The target was the outer membrane lipoprotein carrier protein LolA from Fokinia.

Target sequence: MQFVMQSINATNSIKADFVEYIGNSTGKGVITWLKPANVKMEYHSPKKILLLSQDADVMLHYDFELKEASYVPIRNTALLKIISGNVVDLRKQLHMKRCNVDKNVTSLWLSGIIMGKEIEDYEHTEIKVEFQSTEQSTILSIRRIVVYKFGKIHSLLALSDVKLNRGVRKSDFHFKDPTFYGANDE

Starting binder: MFFFDDDDFNQLIFLILLIALFSSIRYYFTKNGRKTNREEARRSLKKEGGFSDEEIDEFFDFLDFIDD

All structures and effects on binding described here were calculated, not observed in experiments.

Step 1 made the binder swaps L21K, S23H and R34K in helix 1 and D67E in helix 3. The starting binder could not be reliably placed on the target, so the old residues had no known partners. Predicted binding was weaker, and the start remained the running best. The variant's placement was also uncertain, so contacts offered no explanation.

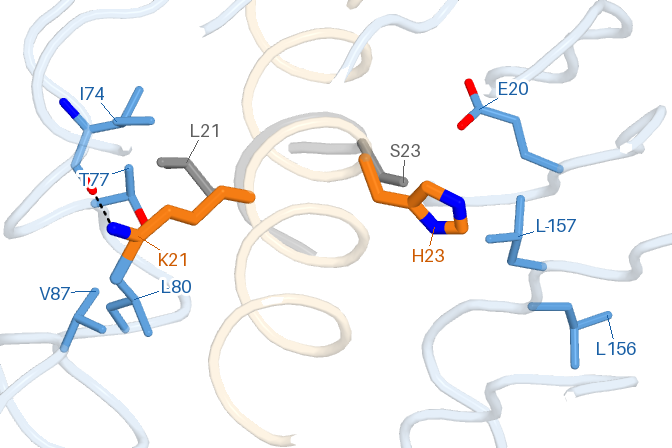
S23H and L21K near target E20, I74 and L80, with old side chains gray, new ones orange and target residues blue. The close-ups each come from a single predicted structure, whose polar contacts are dashed; the discussion ignores those that don't recur across predictions.

Step 2 tried I16Y and Y27M, both at helix 1 positions without established contacts. The pair scored below the start and was dropped. Again no dependable binding mode emerged to interpret.

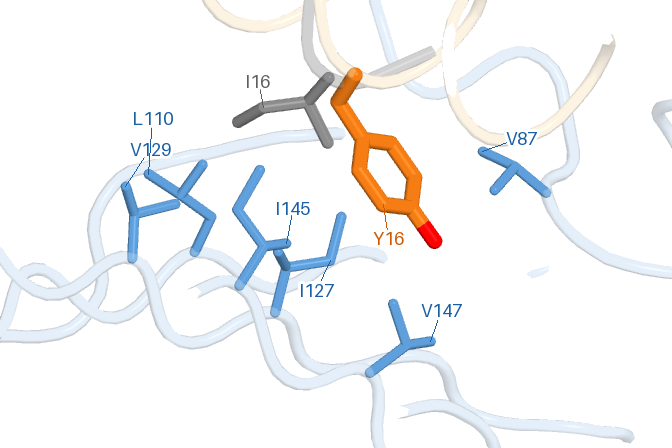
I16Y with target L110, I127, V129 and I145.

Step 3 combined R34F in helix 1 with L63N in helix 3, where neither old residue had a known partner. This was a better predicted binder and became the running best. The model now settled on a pose, with binder F34 lying against target G27, Y43, P46, K47 and I49 and forming a backbone hydrogen bond with target T26. Binder N63 hydrogen-bonded to the backbone of target G23. A ring on this largely nonpolar patch and an amide at the loop may both have helped anchor the binder.

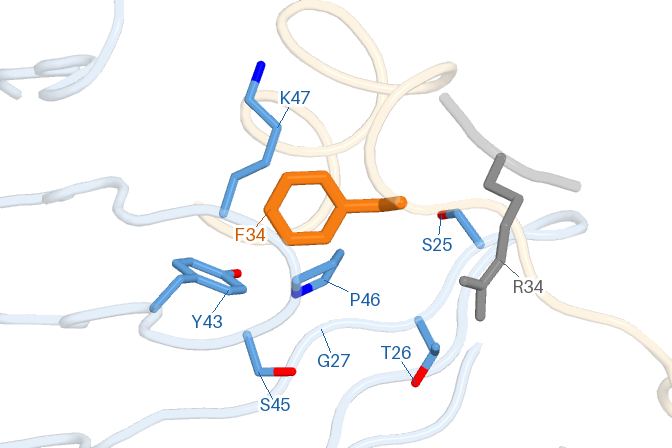
R34F with target T26, Y43, P46 and K47, the old binder superimposed on the new pose.

Step 4 introduced Q11P, where helix 1 began and glutamine grazed target P36, and A41Q in helix 2, where alanine touched target Y21. Predicted binding was much stronger, and both were carried forward. The proline nestled against target W33, K35 and P36, while the new glutamine hydrogen-bonded to target T26 and the backbone of G23 and S25. Proline suits the start of a helix, and glutamine can reach polar groups that alanine cannot, so either could have contributed.

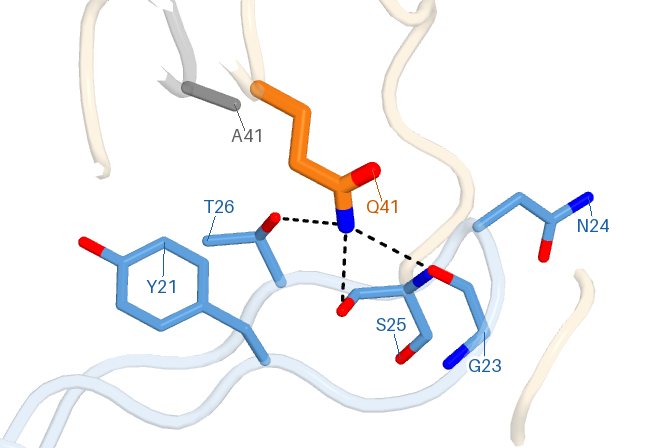
A41Q with target Y21 and G23 through T26.

Step 5 made D6N and D8A in the opening loop, and Y27N and F29L in helix 1. Binder D6 had hydrogen-bonded to target Q93, which D8 brushed. Binder Y27 had covered target I22, G23 and S25, and F29 target H61, S70 and V72. The set was predicted to impair binding and was discarded. The Q93 bond passed to the binder's A8 backbone, but N27 retained only target I22, and L29 only target H61. Losing two broad aromatic surfaces was a plausible cause.

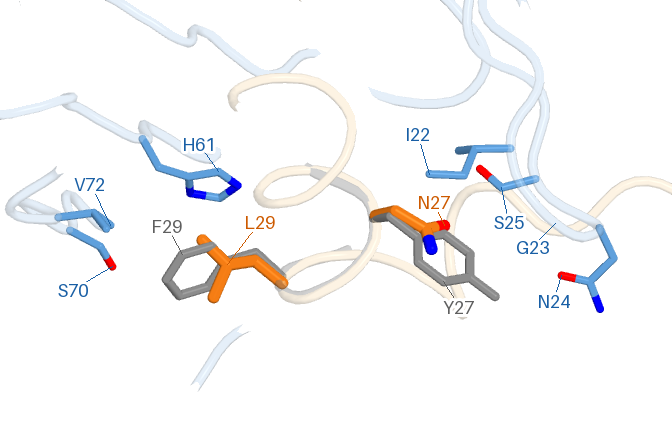
Y27N and F29L with target I22, G23, S25, H61, S70 and V72.

Step 6 tested L18I and L21A in helix 1. The first leucine had contacted target V39, A56 and L90, and the second target I74, L80 and L90. The variant scored below the running best. Both replacements lost target L90 and met L79, and the alanine also touched target I82 and I83. The helix appeared to sit differently against this hydrophobic surface, though neither swap could be blamed alone.

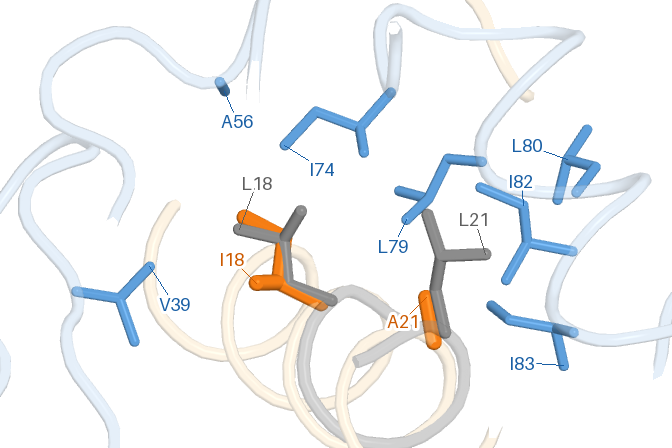
L21A and L18I with target V39, A56, I74, L79, L80, I82 and I83.

Step 7 brought together M1R and N10L in the opening loop with S44M and G49I in helix 2. Binder M1 had touched target D55, N10 and S44 had hydrogen-bonded to target N9 and Y21 respectively, and G49 had skimmed target Y21, R144 and A158. Predicted binding fell sharply. Both loop positions lost steady contact, and methionine lay against target Y21 and T26 without serine's hydrogen bonds. Isoleucine reached target Y21, R144 and L156, but the added bulk apparently did not repay the lost polar contacts.

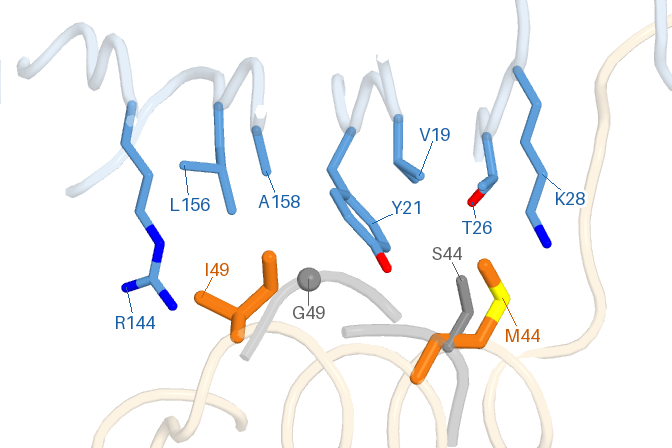
S44M and G49I with target Y21, T26, R144 and L156.

Step 8 made F9G in the opening loop, L15F and S24E in helix 1, and F51L after helix 2. Binder F9 had rested on target P36, L15 on target W33 and V39, S24 on target S84, and F51 on target Y21, R144, L156 and A158. The combination was predicted to improve binding and became the running best. Binder F15 additionally reached target I14 and I31, and E24 hydrogen-bonded to target H154. Binder L51 settled on target I153 and L156, while G9 merely grazed target Q93. Fuller hydrophobic packing and the new hydrogen bond were possible reasons, but no swap was isolated.

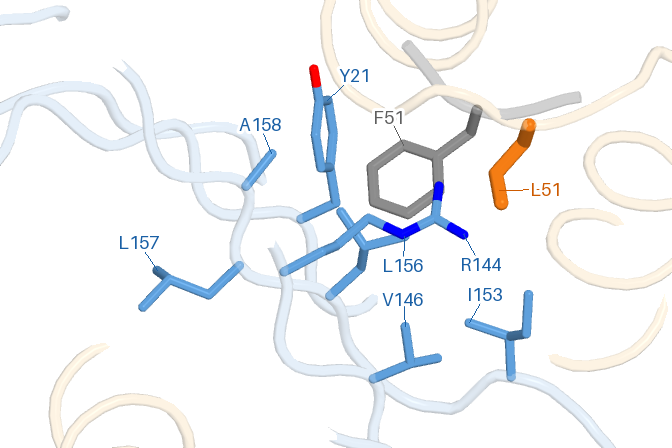
F51L with target Y21, R144, I153, L156 and A158.

Step 9 tried L18T, S23G and F34Y in helix 1, plus G49A. Binder L18 had contacted target V39, A56 and L90, and F34 the patch around target Y43. Binder S23 had hydrogen-bonded to target E20, and the G49 backbone to target R144. The result was a poorer predicted binder. Alanine preserved the R144 bond, but glycine lost the E20 bond and threonine kept only target V39. Tyrosine hydrogen-bonded to target E65 while giving up T26, G27, Y43 and I49. Any of these losses could have mattered.

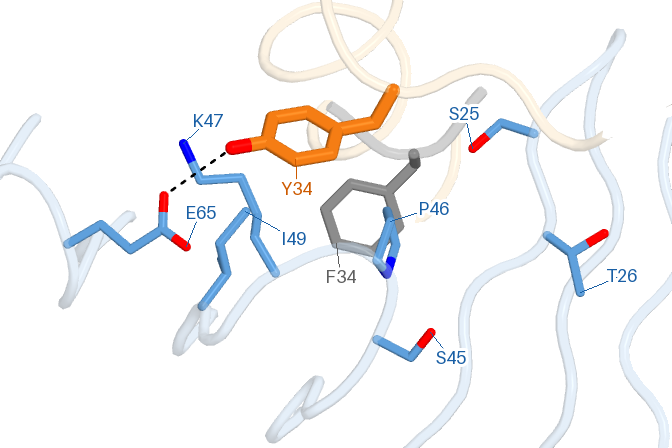
F34Y with target T26, P46, K47, I49 and E65.

Step 10 paired F14L with A20I in helix 1. The phenylalanine had lain against target A37, A56 and L90, while the alanine hardly reached target I127 and V147. Predicted binding was about unchanged, and neither was kept. Leucine made only glancing contacts, whereas isoleucine fitted against target I127, I145 and V147. A loss and a gain may have cancelled.

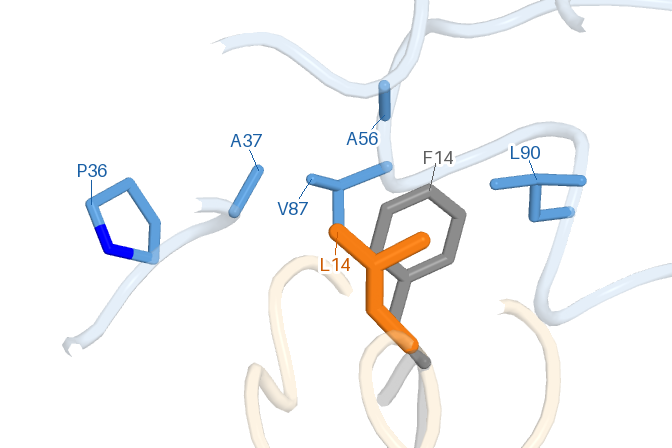
F14L with target P36, A37, A56 and L90.

Step 11 made L12F and L21A in helix 1. Binder L12 had touched target I8, W33 and F131, and L21 target I74, L80, V88 and L90. The variant scored level with the running best, which stayed in place. Phenylalanine kept the same partners, while alanine had no lasting contact. Either binder L21 was dispensable here or the larger ring compensated.

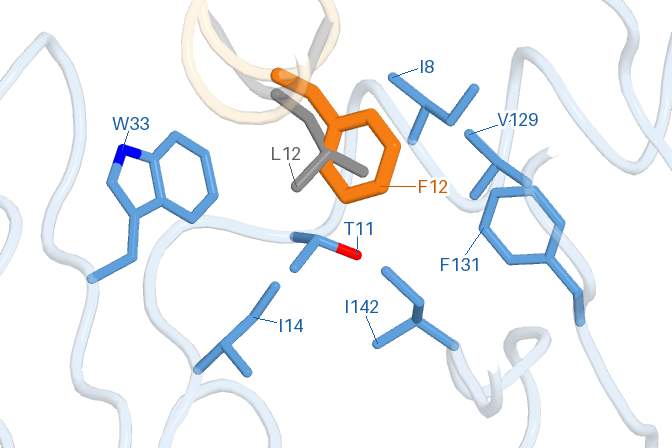
L12F with target I8, W33 and F131.

Step 12 combined F14L, I16V, L21A and Q41R. Binder F14 and L21 had shared target L90, I16 had contacted target I127, V129 and I145, and Q41 had hydrogen-bonded to target G23, S25 and T26. Predicted binding was far weaker. Arginine preserved those bonds, although neighboring binder T36 lost its bonds to the target backbone. Valine lost target I127, and binder positions 14, 17 and 21 all lost target L90. Since F14L and L21A had each been tolerated in other company, shrinking three hydrophobic side chains together may have been too much.

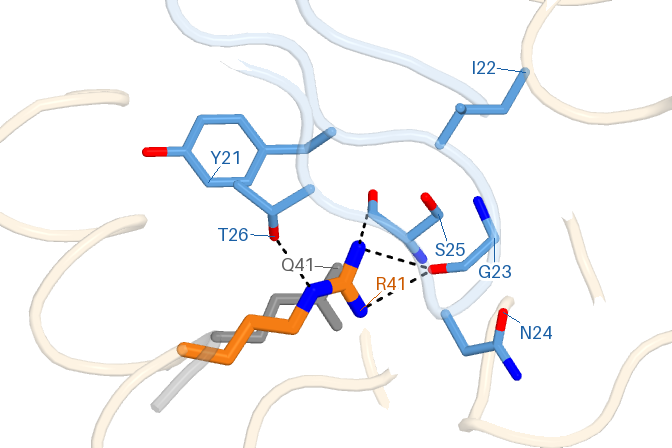
Q41R with target G23, N24, S25 and T26.

Step 13 tested Y28S in helix 1, where tyrosine leaned on target I83, and L45F in helix 2, where leucine met target Y21. The pair was predicted to impair binding severely. Serine made no steady contact, and phenylalanine found no partner beyond target Y21. Uncovering target I83 or crowding helix 2 might have been responsible, but the contacts did not explain so large a drop.

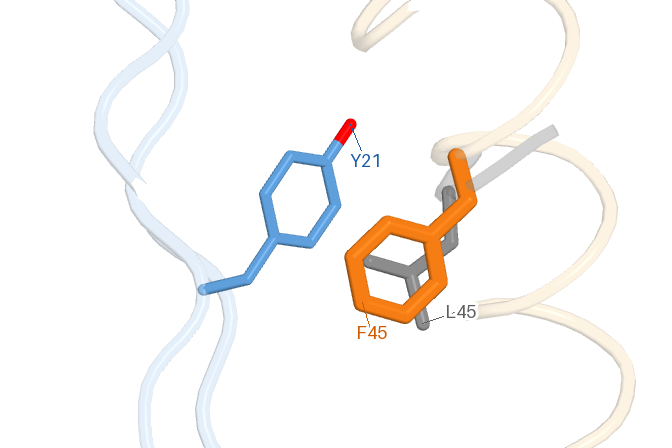
L45F with target Y21.

Step 14 made N10S, F14L, I16L and R26M. Binder N10 had hydrogen-bonded to target N9, and F14 and I16 had held their hydrophobic contacts. Binder R26, in helix 1, had formed a salt bridge with target E20 and a hydrogen bond with S25. This design scored far below the running best. Methionine lay against target Y43, I49 and L51 but could form neither polar link. Serine lost target N9, and both leucines packed less fully. The missing salt bridge was a likely contributor, though not tested separately.

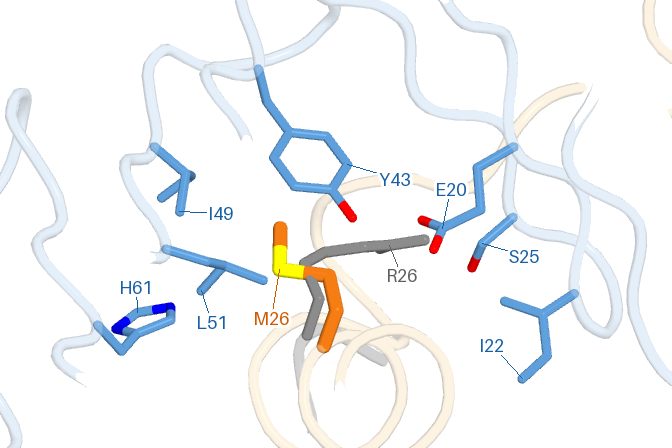
R26M with target E20, S25, Y43, I49 and L51.

Step 15 tried the loop swaps F4L and L51F. Binder F4 had no stable partner, and L51 had rested on target I153 and L156. Predicted binding weakened. The new leucine touched target L90, and the restored phenylalanine regained its earlier partners, but binder G49 lost its backbone bond to target R144. The ring may have displaced the end of helix 2, in keeping with step 8, although F4L could also have contributed.

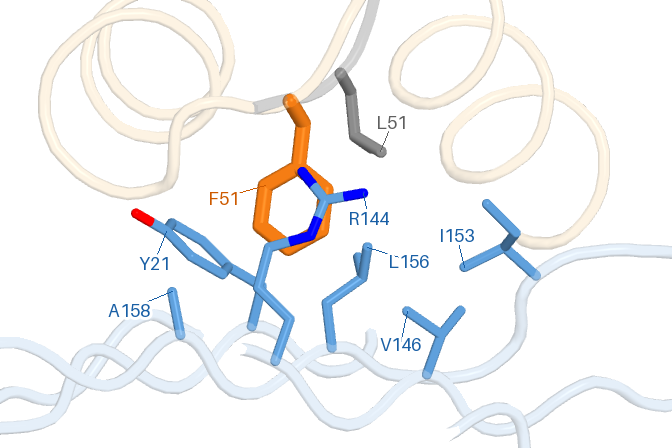
L51F with target Y21, R144, I153, L156 and A158.

Step 16 paired D6N, whose aspartate just brushed target Q93, with F62L in helix 3, whose ring contacted target K149, K152 and H154. Predicted binding held roughly steady, and the pair was not adopted. Asparagine lost the marginal contact and leucine kept all three partners, suggesting that this site did not require a ring.

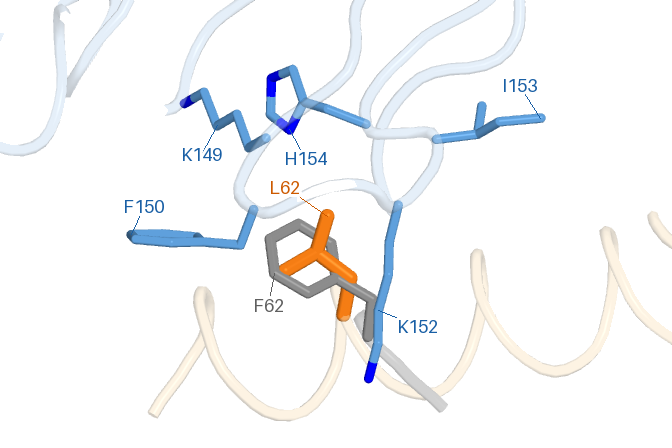
F62L with target K149, K152 and H154.

Step 17 made Y27F and F34Y in helix 1. Binder Y27 had covered target I22, G23 and S25, and F34 had spanned target G27, Y43, P46, K47 and I49. The variant was a poorer predicted binder. Binder F27 kept its contacts, but Y34 retained only target P46 and lost the backbone bond to T26. As in step 9, the added hydroxyl seemed to fit this patch badly, though Y27F could not be excluded.

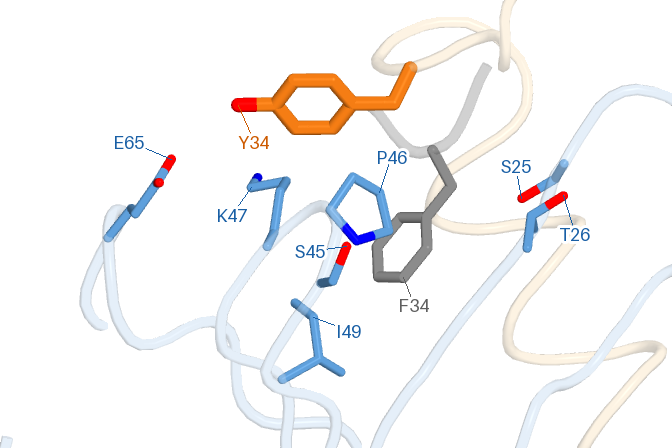
F34Y with target T26, P46, K47 and I49.

The best design overall came from step 8 and carried F9G, Q11P, L15F, S24E, R34F, A41Q, F51L and L63N. It was a far better predicted binder than the start, with a confidently modelled interface.

Final binder: MFFFDDDDGNPLIFFILLIALFSEIRYYFTKNGFKTNREEQRRSLKKEGGLSDEEIDEFFDFNDFIDD

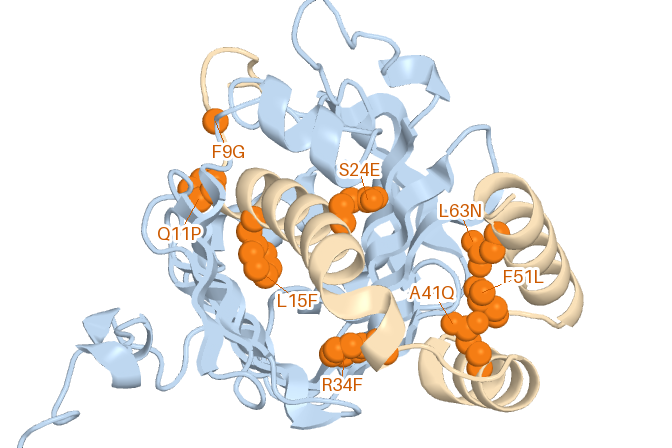
The final complex, with the target pale blue, the binder pale orange and side chains differing from the start as orange spheres.

For this target, the predictions favored a long hydrophobic helix, with binder P11 at its start and L12, F14, F15, I16, L17, L18, I19 and F22 against the nonpolar surface that included target W33, V39, L90 and I145. Further along, they favored rings at binder positions 27 to 29 and phenylalanine at 34, with leucine at 51 in the loop after helix 2. The preferred polar contacts joined binder S23 and R26 to target E20, binder E24 to target H154, binder N10 and S44 to target N9 and Y21, and binder Q41 and N63 to the target backbone around G23. Binder positions 6, 12, 20 and 62 appeared to allow some variation.

Because swaps always came in groups, these preferences remained inferences. The predictions argued against shrinking several hydrophobic side chains at once, replacing hydrogen-bonding or salt-bridging residues with nonpolar ones, putting tyrosine at binder position 34, and adding bulk near the end of helix 2.